# Mutational analysis of a minibinder against a Balneolales four-helix bundle protein

The target is a four-helix bundle protein from Balneolales, or possibly one domain of it: MTNDDGIVPSSFLYISTMPFKFEKLEVWQLSIDLSAKVYSLIENMPKSEQFNLSSQIRRAVTSISLNIAEGSTGQSDPEQTRFIGYAHRSLMEVVACLMLMKDRNYLDQSSYDNLYADTEKLSAKLLAMKNYLRRNSSVSEEGESYNFEDESDIGQ

The starting design is a 67-residue minibinder: MTRRERRRRTRELILELAAVADDPRAFRRVLRELGAVARGDPEYTALARFFALQLGASEEEVDEVFS

Predicted complex (target, then binder):
């Protein structure tokens, strides 16, 4: 805890103590929870997957959280929408990796079902957030046309 | 390095840290580079620190690297 020789002003470089705005987002919280479960799961993976499936899923699940955070950090709504889309794409990569892990017997059925349910919940929340941001940004067809299949004008 | 390039590089290093998280020597090497690149942007330093901890860095390591 002690500041070391004043090389780094402790209060300046450690602006990490305050809650980031994105920390209150449900999609963020869900993504962090998913990441923790995936990191723990990887501990049981064989070393032969170290530079393959383990590396791939760890990167993908981290990318979900990172994209949510970046979209929330000083971005316009169109940019945040784009980052939420990237987060959802990364989530799909995690789902694919989980399916492969199940196929290779690295993951029992019960653990797979629980993780899959988590990914479904996060997917729905990411899509809902993306749609909300598009309607509240410069995207001009929100709330009135037949062009929206997922339209729930009350849901947001 | 421009602010945009620093952010891109920081993001790339966070993802690389995730990719090598179970290789201690590579992890430590990437972590040090991450600290050096992120240091120019306090918000990104805080973000990089958070992900380093999530990926298994100790608090001592992140204090040293991001100081």
């Amino acid at each position: 805890m002690t500041n070391d020789d004043g090389i780094v002003p402790s209060s300046f470089l450690y602006i990490s103590t305050m809650p980031f705005k994105f920390e209150k987002l449900e999609v963020w919280q869900l993504s962090i929870d998913l990441s923790a479960k995936v990191y723990s799961l990887i501990e049981n993976m064989p070393k032969s997957e170290q530079f393959n499936l383990s590396s791939q899923i760890r990167r993908a699940v981290t990318s979900i959280s990172l994209n949510i955070a970046e979209g929330s950090t000083g971005q316009s709504d169109p940019e945040q929408t784009r980052f939420i889309g990237y987060a959802h794409r990364s989530l799909m990569e995690v789902v694919a990796c989980l399916m492969l892990m199940k196929d290779r017997n690295y993951l029992d059925q019960s653990s797979y079902d629980n993780l899959y349910a988590d990914t479904e919940k996060l997917s729905a929340k990411l899509l809902a957030m993306k749609n909300y941001l598009r309607r509240n940004s410069s995207v001009s067809e929100e709330g009135e046309s037949y062009n929206f299949e997922d339209e729930s004008d009350i849901g947001q | 390095m421009t602010r945009r390039e620093r952010r891109r590089r920081t993001r790339e290093l966070i993802l690389e840290l995730a990719a090598v998280a179970d290789d201690p020597r590579a992890f430590r090497r990437v972590l040090r580079e991450l600290g050096a690149v992120a240091r120019g942007d306090p918000e990104y330093t805080a973000l990089a620190r958070f992900f380093a901890l999530q990926l298994g860095a100790s608090e001592e390591e992140v204090d040293e690297v991001f100081s």

The site is largely helical. Binder helix 1 lies along target Arg58, Arg59, Thr62, Leu66 and Glu70, while helix 3 also meets a hydrophobic patch including target Phe20, Trp28, Ile32 and Tyr39. All structures and binding outcomes here are computed, not measured. Each mutant is made from, and compared with, the best design so far, called the reference.

## Glutamine in place of Leu15 and tyrosine in place of Phe50

Binder Leu15 rests against target Arg59, Thr62, Ser63 and Leu66, and binder Phe50 against target Trp28 and Ile32. The double mutation is likely a large setback. Gln15 hydrogen-bonds to target Ser63 but leaves Arg59 and Thr62, Tyr50 leaves Trp28, and the binder shifts. Added polarity may cost hydrophobic packing, although neither mutation can be blamed individually.

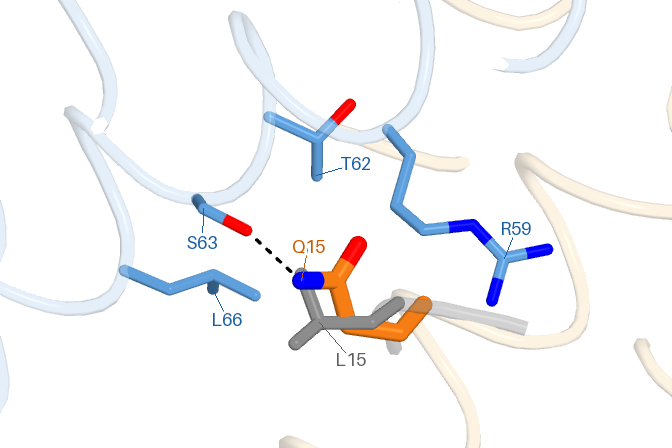
Glutamine (orange) in place of binder Leu15 (gray), with target Arg59, Thr62, Ser63 and Leu66 (blue). Throughout, dashed lines are the polar contacts of just the one model drawn; the text follows the consensus of the predictions, so the two can differ.

## Valine in place of Thr10

Thr10, in binder helix 1, makes no lasting contact with the target. For this binder, valine is predicted to be binding-neutral. It too stays clear of the target, which probably explains the tolerance, and the reference stands.

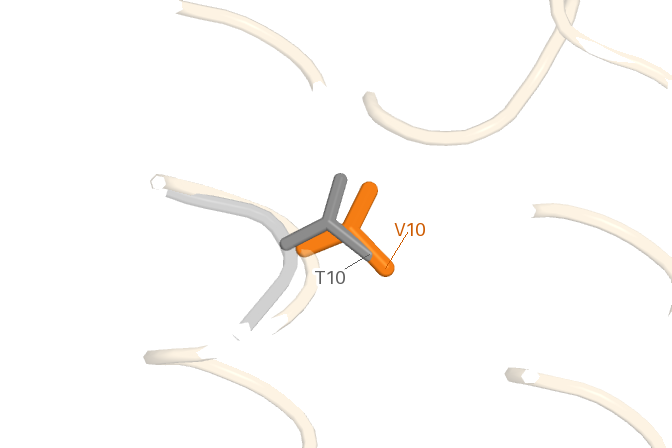
Valine in place of binder Thr10, with no target residue close enough to show.

## Alanine in place of Ile14

Ile14, in binder helix 1, leans on target Leu66. The alanine mutant looks like a long step backward in the predictions. It cannot be placed reliably on the target, perhaps because a methyl group is too small to cover Leu66.

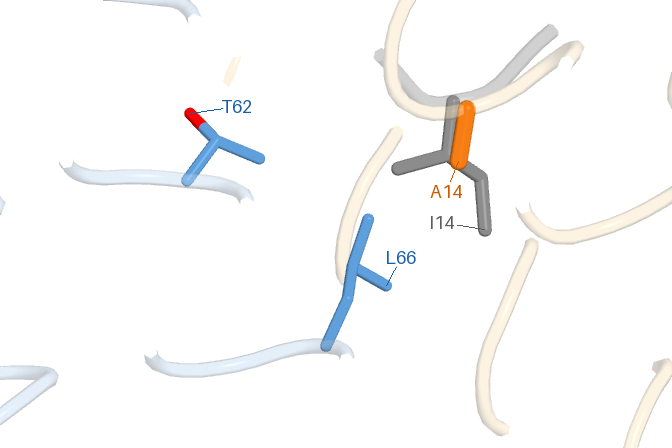
Alanine in place of binder Ile14, with target Thr62 and Leu66.

## Valines in place of Thr10 and Ala19

In binder helix 1, Thr10 lies outside the interface, whereas the Ala19 backbone hydrogen-bonds to target Ser55. Introduced into the reference, the pair produces a predicted gain in binding, and both valines are carried forward. Val19 lies against target Arg59, plausibly using the aliphatic part of that side chain. Since Val10 alone is neutral, Val19 probably supplies the gain.

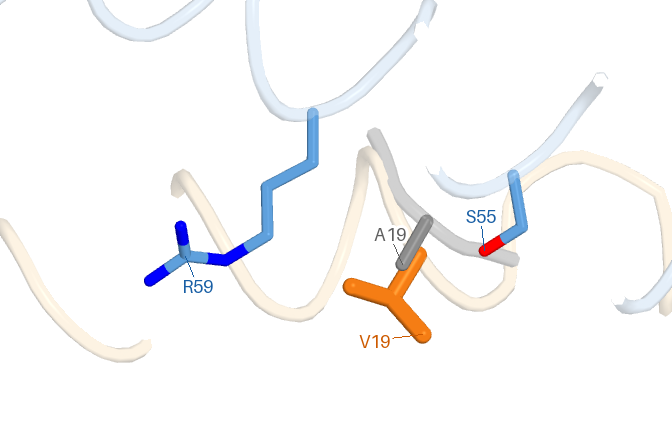
Valine in place of binder Ala19, with target Ser55 and Arg59.

## Methionine in place of Phe51

Phe51, in binder helix 3, spans target Trp28, Thr62, Ser65 and Leu66. This mutation is likely a major setback. Methionine retains only Trp28, and binder Ala18 and Phe50 lose contacts too. A flexible chain apparently cannot fill the space as the broad ring does.

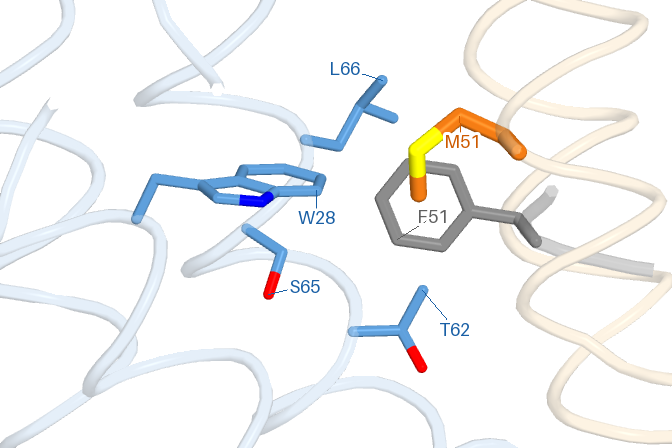
Methionine in place of binder Phe51, with target Trp28, Thr62, Ser65 and Leu66.

## Glycine in place of Glu43

Glu43, in binder helix 3, contacts target Thr73. Here glycine is expected to hinder binding. It only grazes target Phe20, and binder Ala18 loses its contact with target Thr62. Removing the side chain may both reduce packing and loosen the helix.

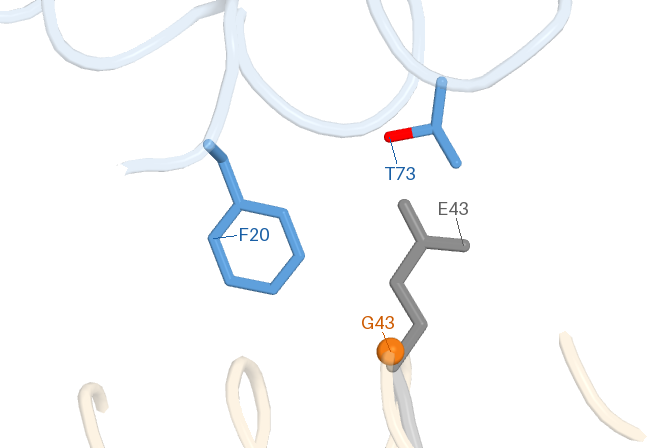
Glycine in place of binder Glu43, with target Phe20 and Thr73.

## Aspartate in place of Glu43

The reference still has Glu43 against target Thr73. The aspartate mutant looks like an improvement in predicted binding and becomes the reference. Asp43 settles against target Phe20 instead, suggesting that a shorter side chain of the same charge fits better.

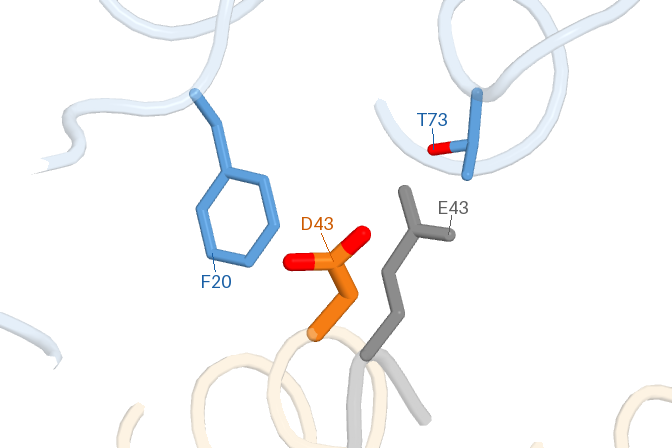
Aspartate in place of binder Glu43, with target Phe20 and Thr73.

## Isoleucine in place of Gln54

Gln54, in binder helix 3, brushes target Ile32 and Tyr39. Introducing isoleucine produces no net change in computed binding, and it is not retained. It makes firmer contact with Tyr39, apparently to little benefit.

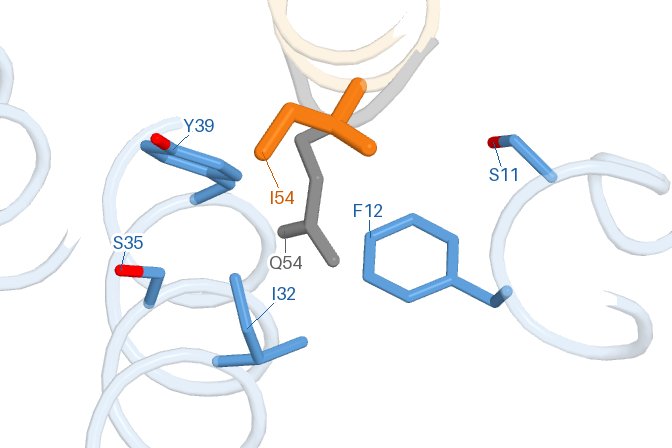
Isoleucine in place of binder Gln54, with target residues including Ile32, Ser35 and Tyr39.

## Threonine in place of Arg11 and tyrosine in place of Asp23

Arg11, in binder helix 1, touches target Leu66, hydrogen-bonds to Asn67 and forms a salt bridge with Glu70. Asp23, in a binder loop, skims target Gln50 and Phe51. The combination is likely a severe setback. Thr11 keeps only Leu66, while Tyr23 meets target Phe51. Losing the arginine's polar interactions is a plausible cause, though the pairing leaves this uncertain.

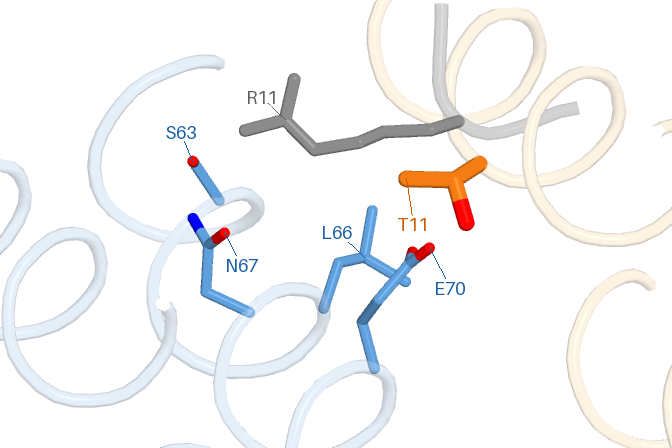
Threonine in place of binder Arg11, with target Ser63, Leu66, Asn67 and Glu70.

## Arginine in place of Tyr44

Tyr44, in binder helix 3, hydrogen-bonds to target Glu70 in the starting design but only grazes target Thr73 in the reference. For this binder, arginine is predicted to help binding, and it is carried forward. Both Arg44 and binder Arg7 now form salt bridges with Glu70, so charge complementarity probably contributes.

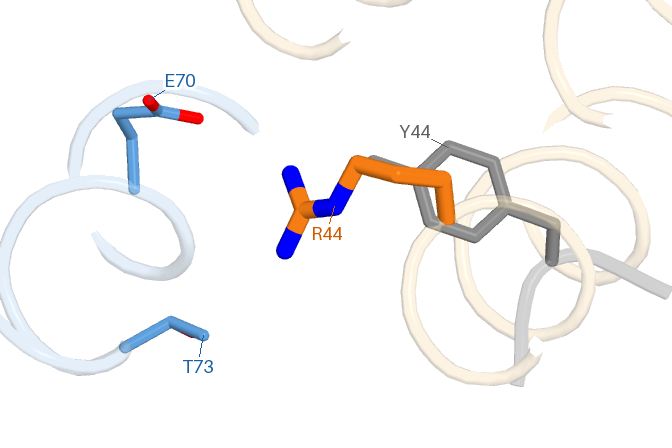
Arginine in place of binder Tyr44, with target Glu70 and Thr73.

## Lysine in place of Arg7 and leucine in place of Ile14

In binder helix 1, Arg7 pairs with target Glu70 and Ile14 covers target Leu66. As modelled, this mutant looks like a large step backward. Lys7 scarcely reaches target Glu70 and Thr73, while Leu14 still contacts Leu66. Either the lost salt bridge or the altered branching at position 14 could be responsible.

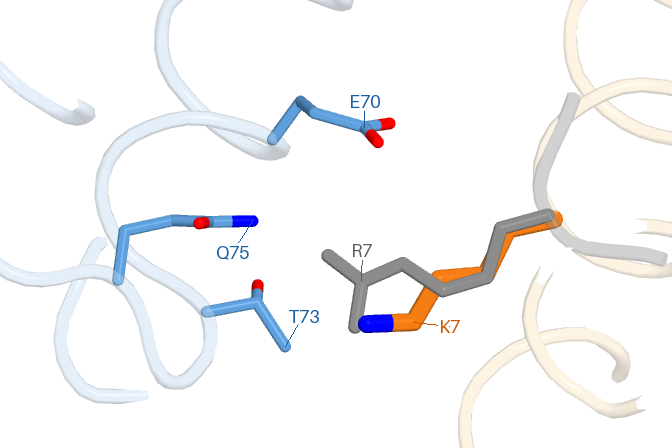
Lysine in place of binder Arg7, with target Glu70, Thr73 and Gln75.

## Valine in place of Ala46

Ala46, in binder helix 3, sits against target Phe20. Introduced into the reference, valine leaves predicted binding about the same and is not kept. It touches the same ring, so the extra bulk seems to add little.

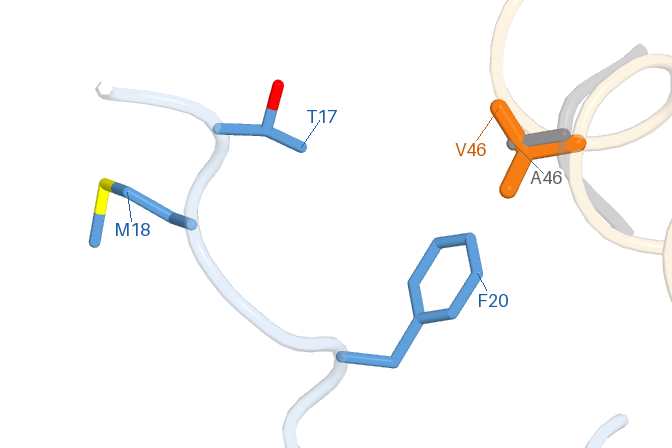
Valine in place of binder Ala46, with target Thr17, Met18 and Phe20.

## Leucine in place of Asp23

Binder loop residue Asp23 makes marginal contact with target Phe51. This mutation is likely a wash, and Asp23 stays. Leucine engages that ring, while binder Asp22 changes its hydrogen bonding to target Gln50 and binder Val19 loses a backbone hydrogen bond to target Ser55. These effects may cancel.

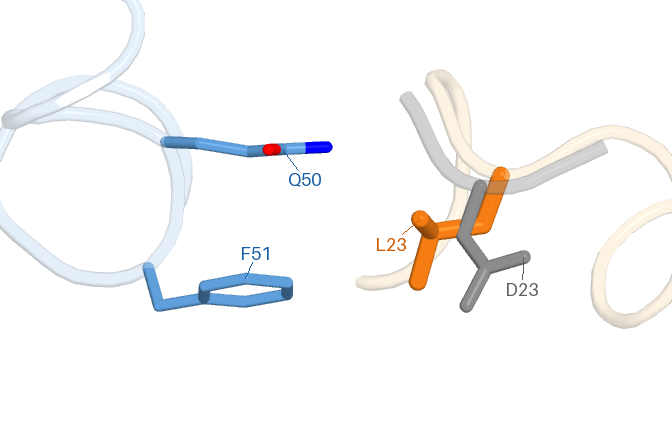
Leucine in place of binder Asp23, with target Gln50 and Phe51.

## Valine in place of Glu59

Glu59, in binder helix 4, has no persistent target partner. Valine is computed to be binding-neutral and is not adopted. It finds no partner either, consistent with a position outside the interface.

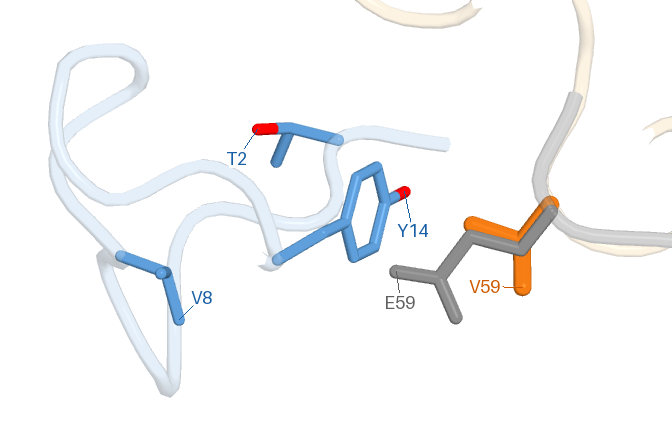
Valine in place of binder Glu59, with target Thr2, Val8 and Tyr14.

## Aspartate in place of Ala18 and isoleucine in place of Asp43

Binder Ala18 nestles among target Arg58, Arg59 and Thr62, its backbone hydrogen-bonded to Arg58. Binder Asp43 now only brushes target Phe20. This mutant looks like a major step backward in predicted binding. No reliable binding arrangement emerges, so contacts cannot explain the result. Aspartate may crowd position 18 despite the nearby positive charges, but Ile43 could also contribute.

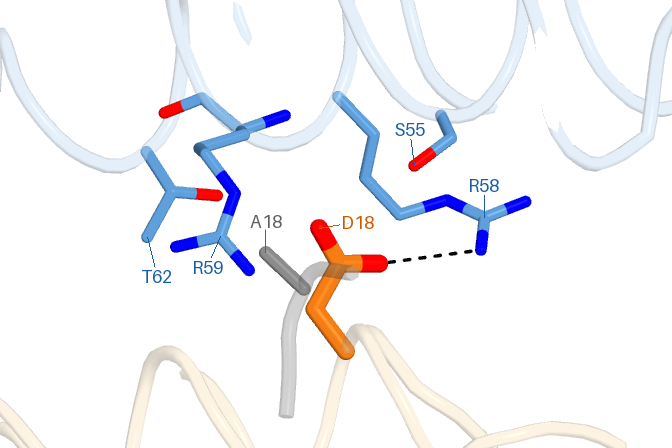
Aspartate in place of binder Ala18, with target Ser55, Arg58, Arg59 and Thr62.

## Histidine in place of Arg7

Binder Arg7 forms a salt bridge with target Glu70. Introducing histidine produces no net change in expected binding, and the reference stands. His7 hardly reaches Glu70, so this bridge appears dispensable. That casts suspicion on Leu14 in the earlier Lys7 and Leu14 mutant, without proving it responsible.

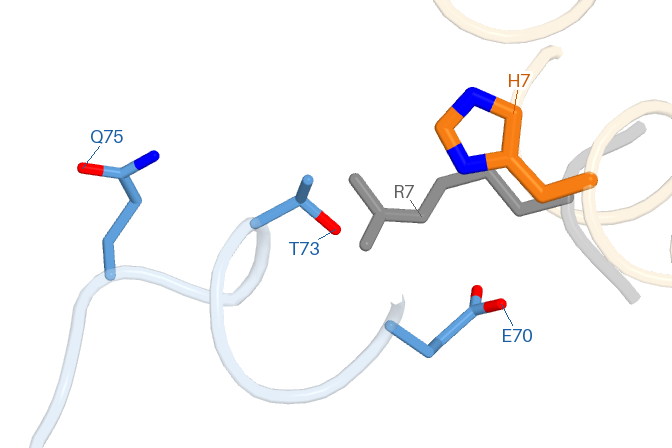
Histidine in place of binder Arg7, with target Glu70, Thr73 and Gln75.

## The final design and the target's preferences

The best design carries valines in place of Thr10 and Ala19, aspartate in place of Glu43 and arginine in place of Tyr44. Its interface is modelled with confidence, and it is predicted to bind far better than the starting design.

Its sequence is: MTRRERRRRVRELILELAVVADDPRAFRRVLRELGAVARGDPDRTALARFFALQLGASEEEVDEVFS

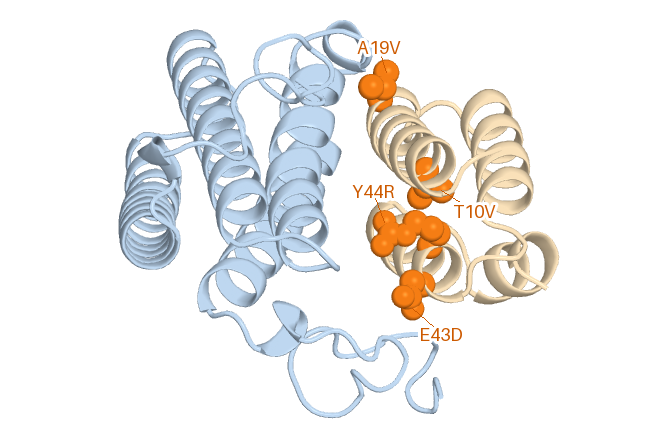
The final complex, with the target pale blue, the binder pale orange and the side chains that differ from the start as orange spheres.

The predictions favor a closely fitted hydrophobic core over target Trp28, Thr62 and Leu66. The clearest requirements are an aromatic ring at binder position 51 and the bulk of isoleucine at 14. Double mutants suggest, less firmly, keeping binder Leu15, Phe50, a small residue at 18 and arginine at 11.

Around this core, the predictions favor valine at binder position 19 against target Arg59, aspartate at 43 near target Phe20, and arginine at 44 opposite target Glu70. Extra hydrophobicity at binder positions 10, 23, 46, 54 or 59 offers no computed benefit alone. The changes to avoid are shrinking the core side chains, placing glycine at 43 and, probably, making the core more polar.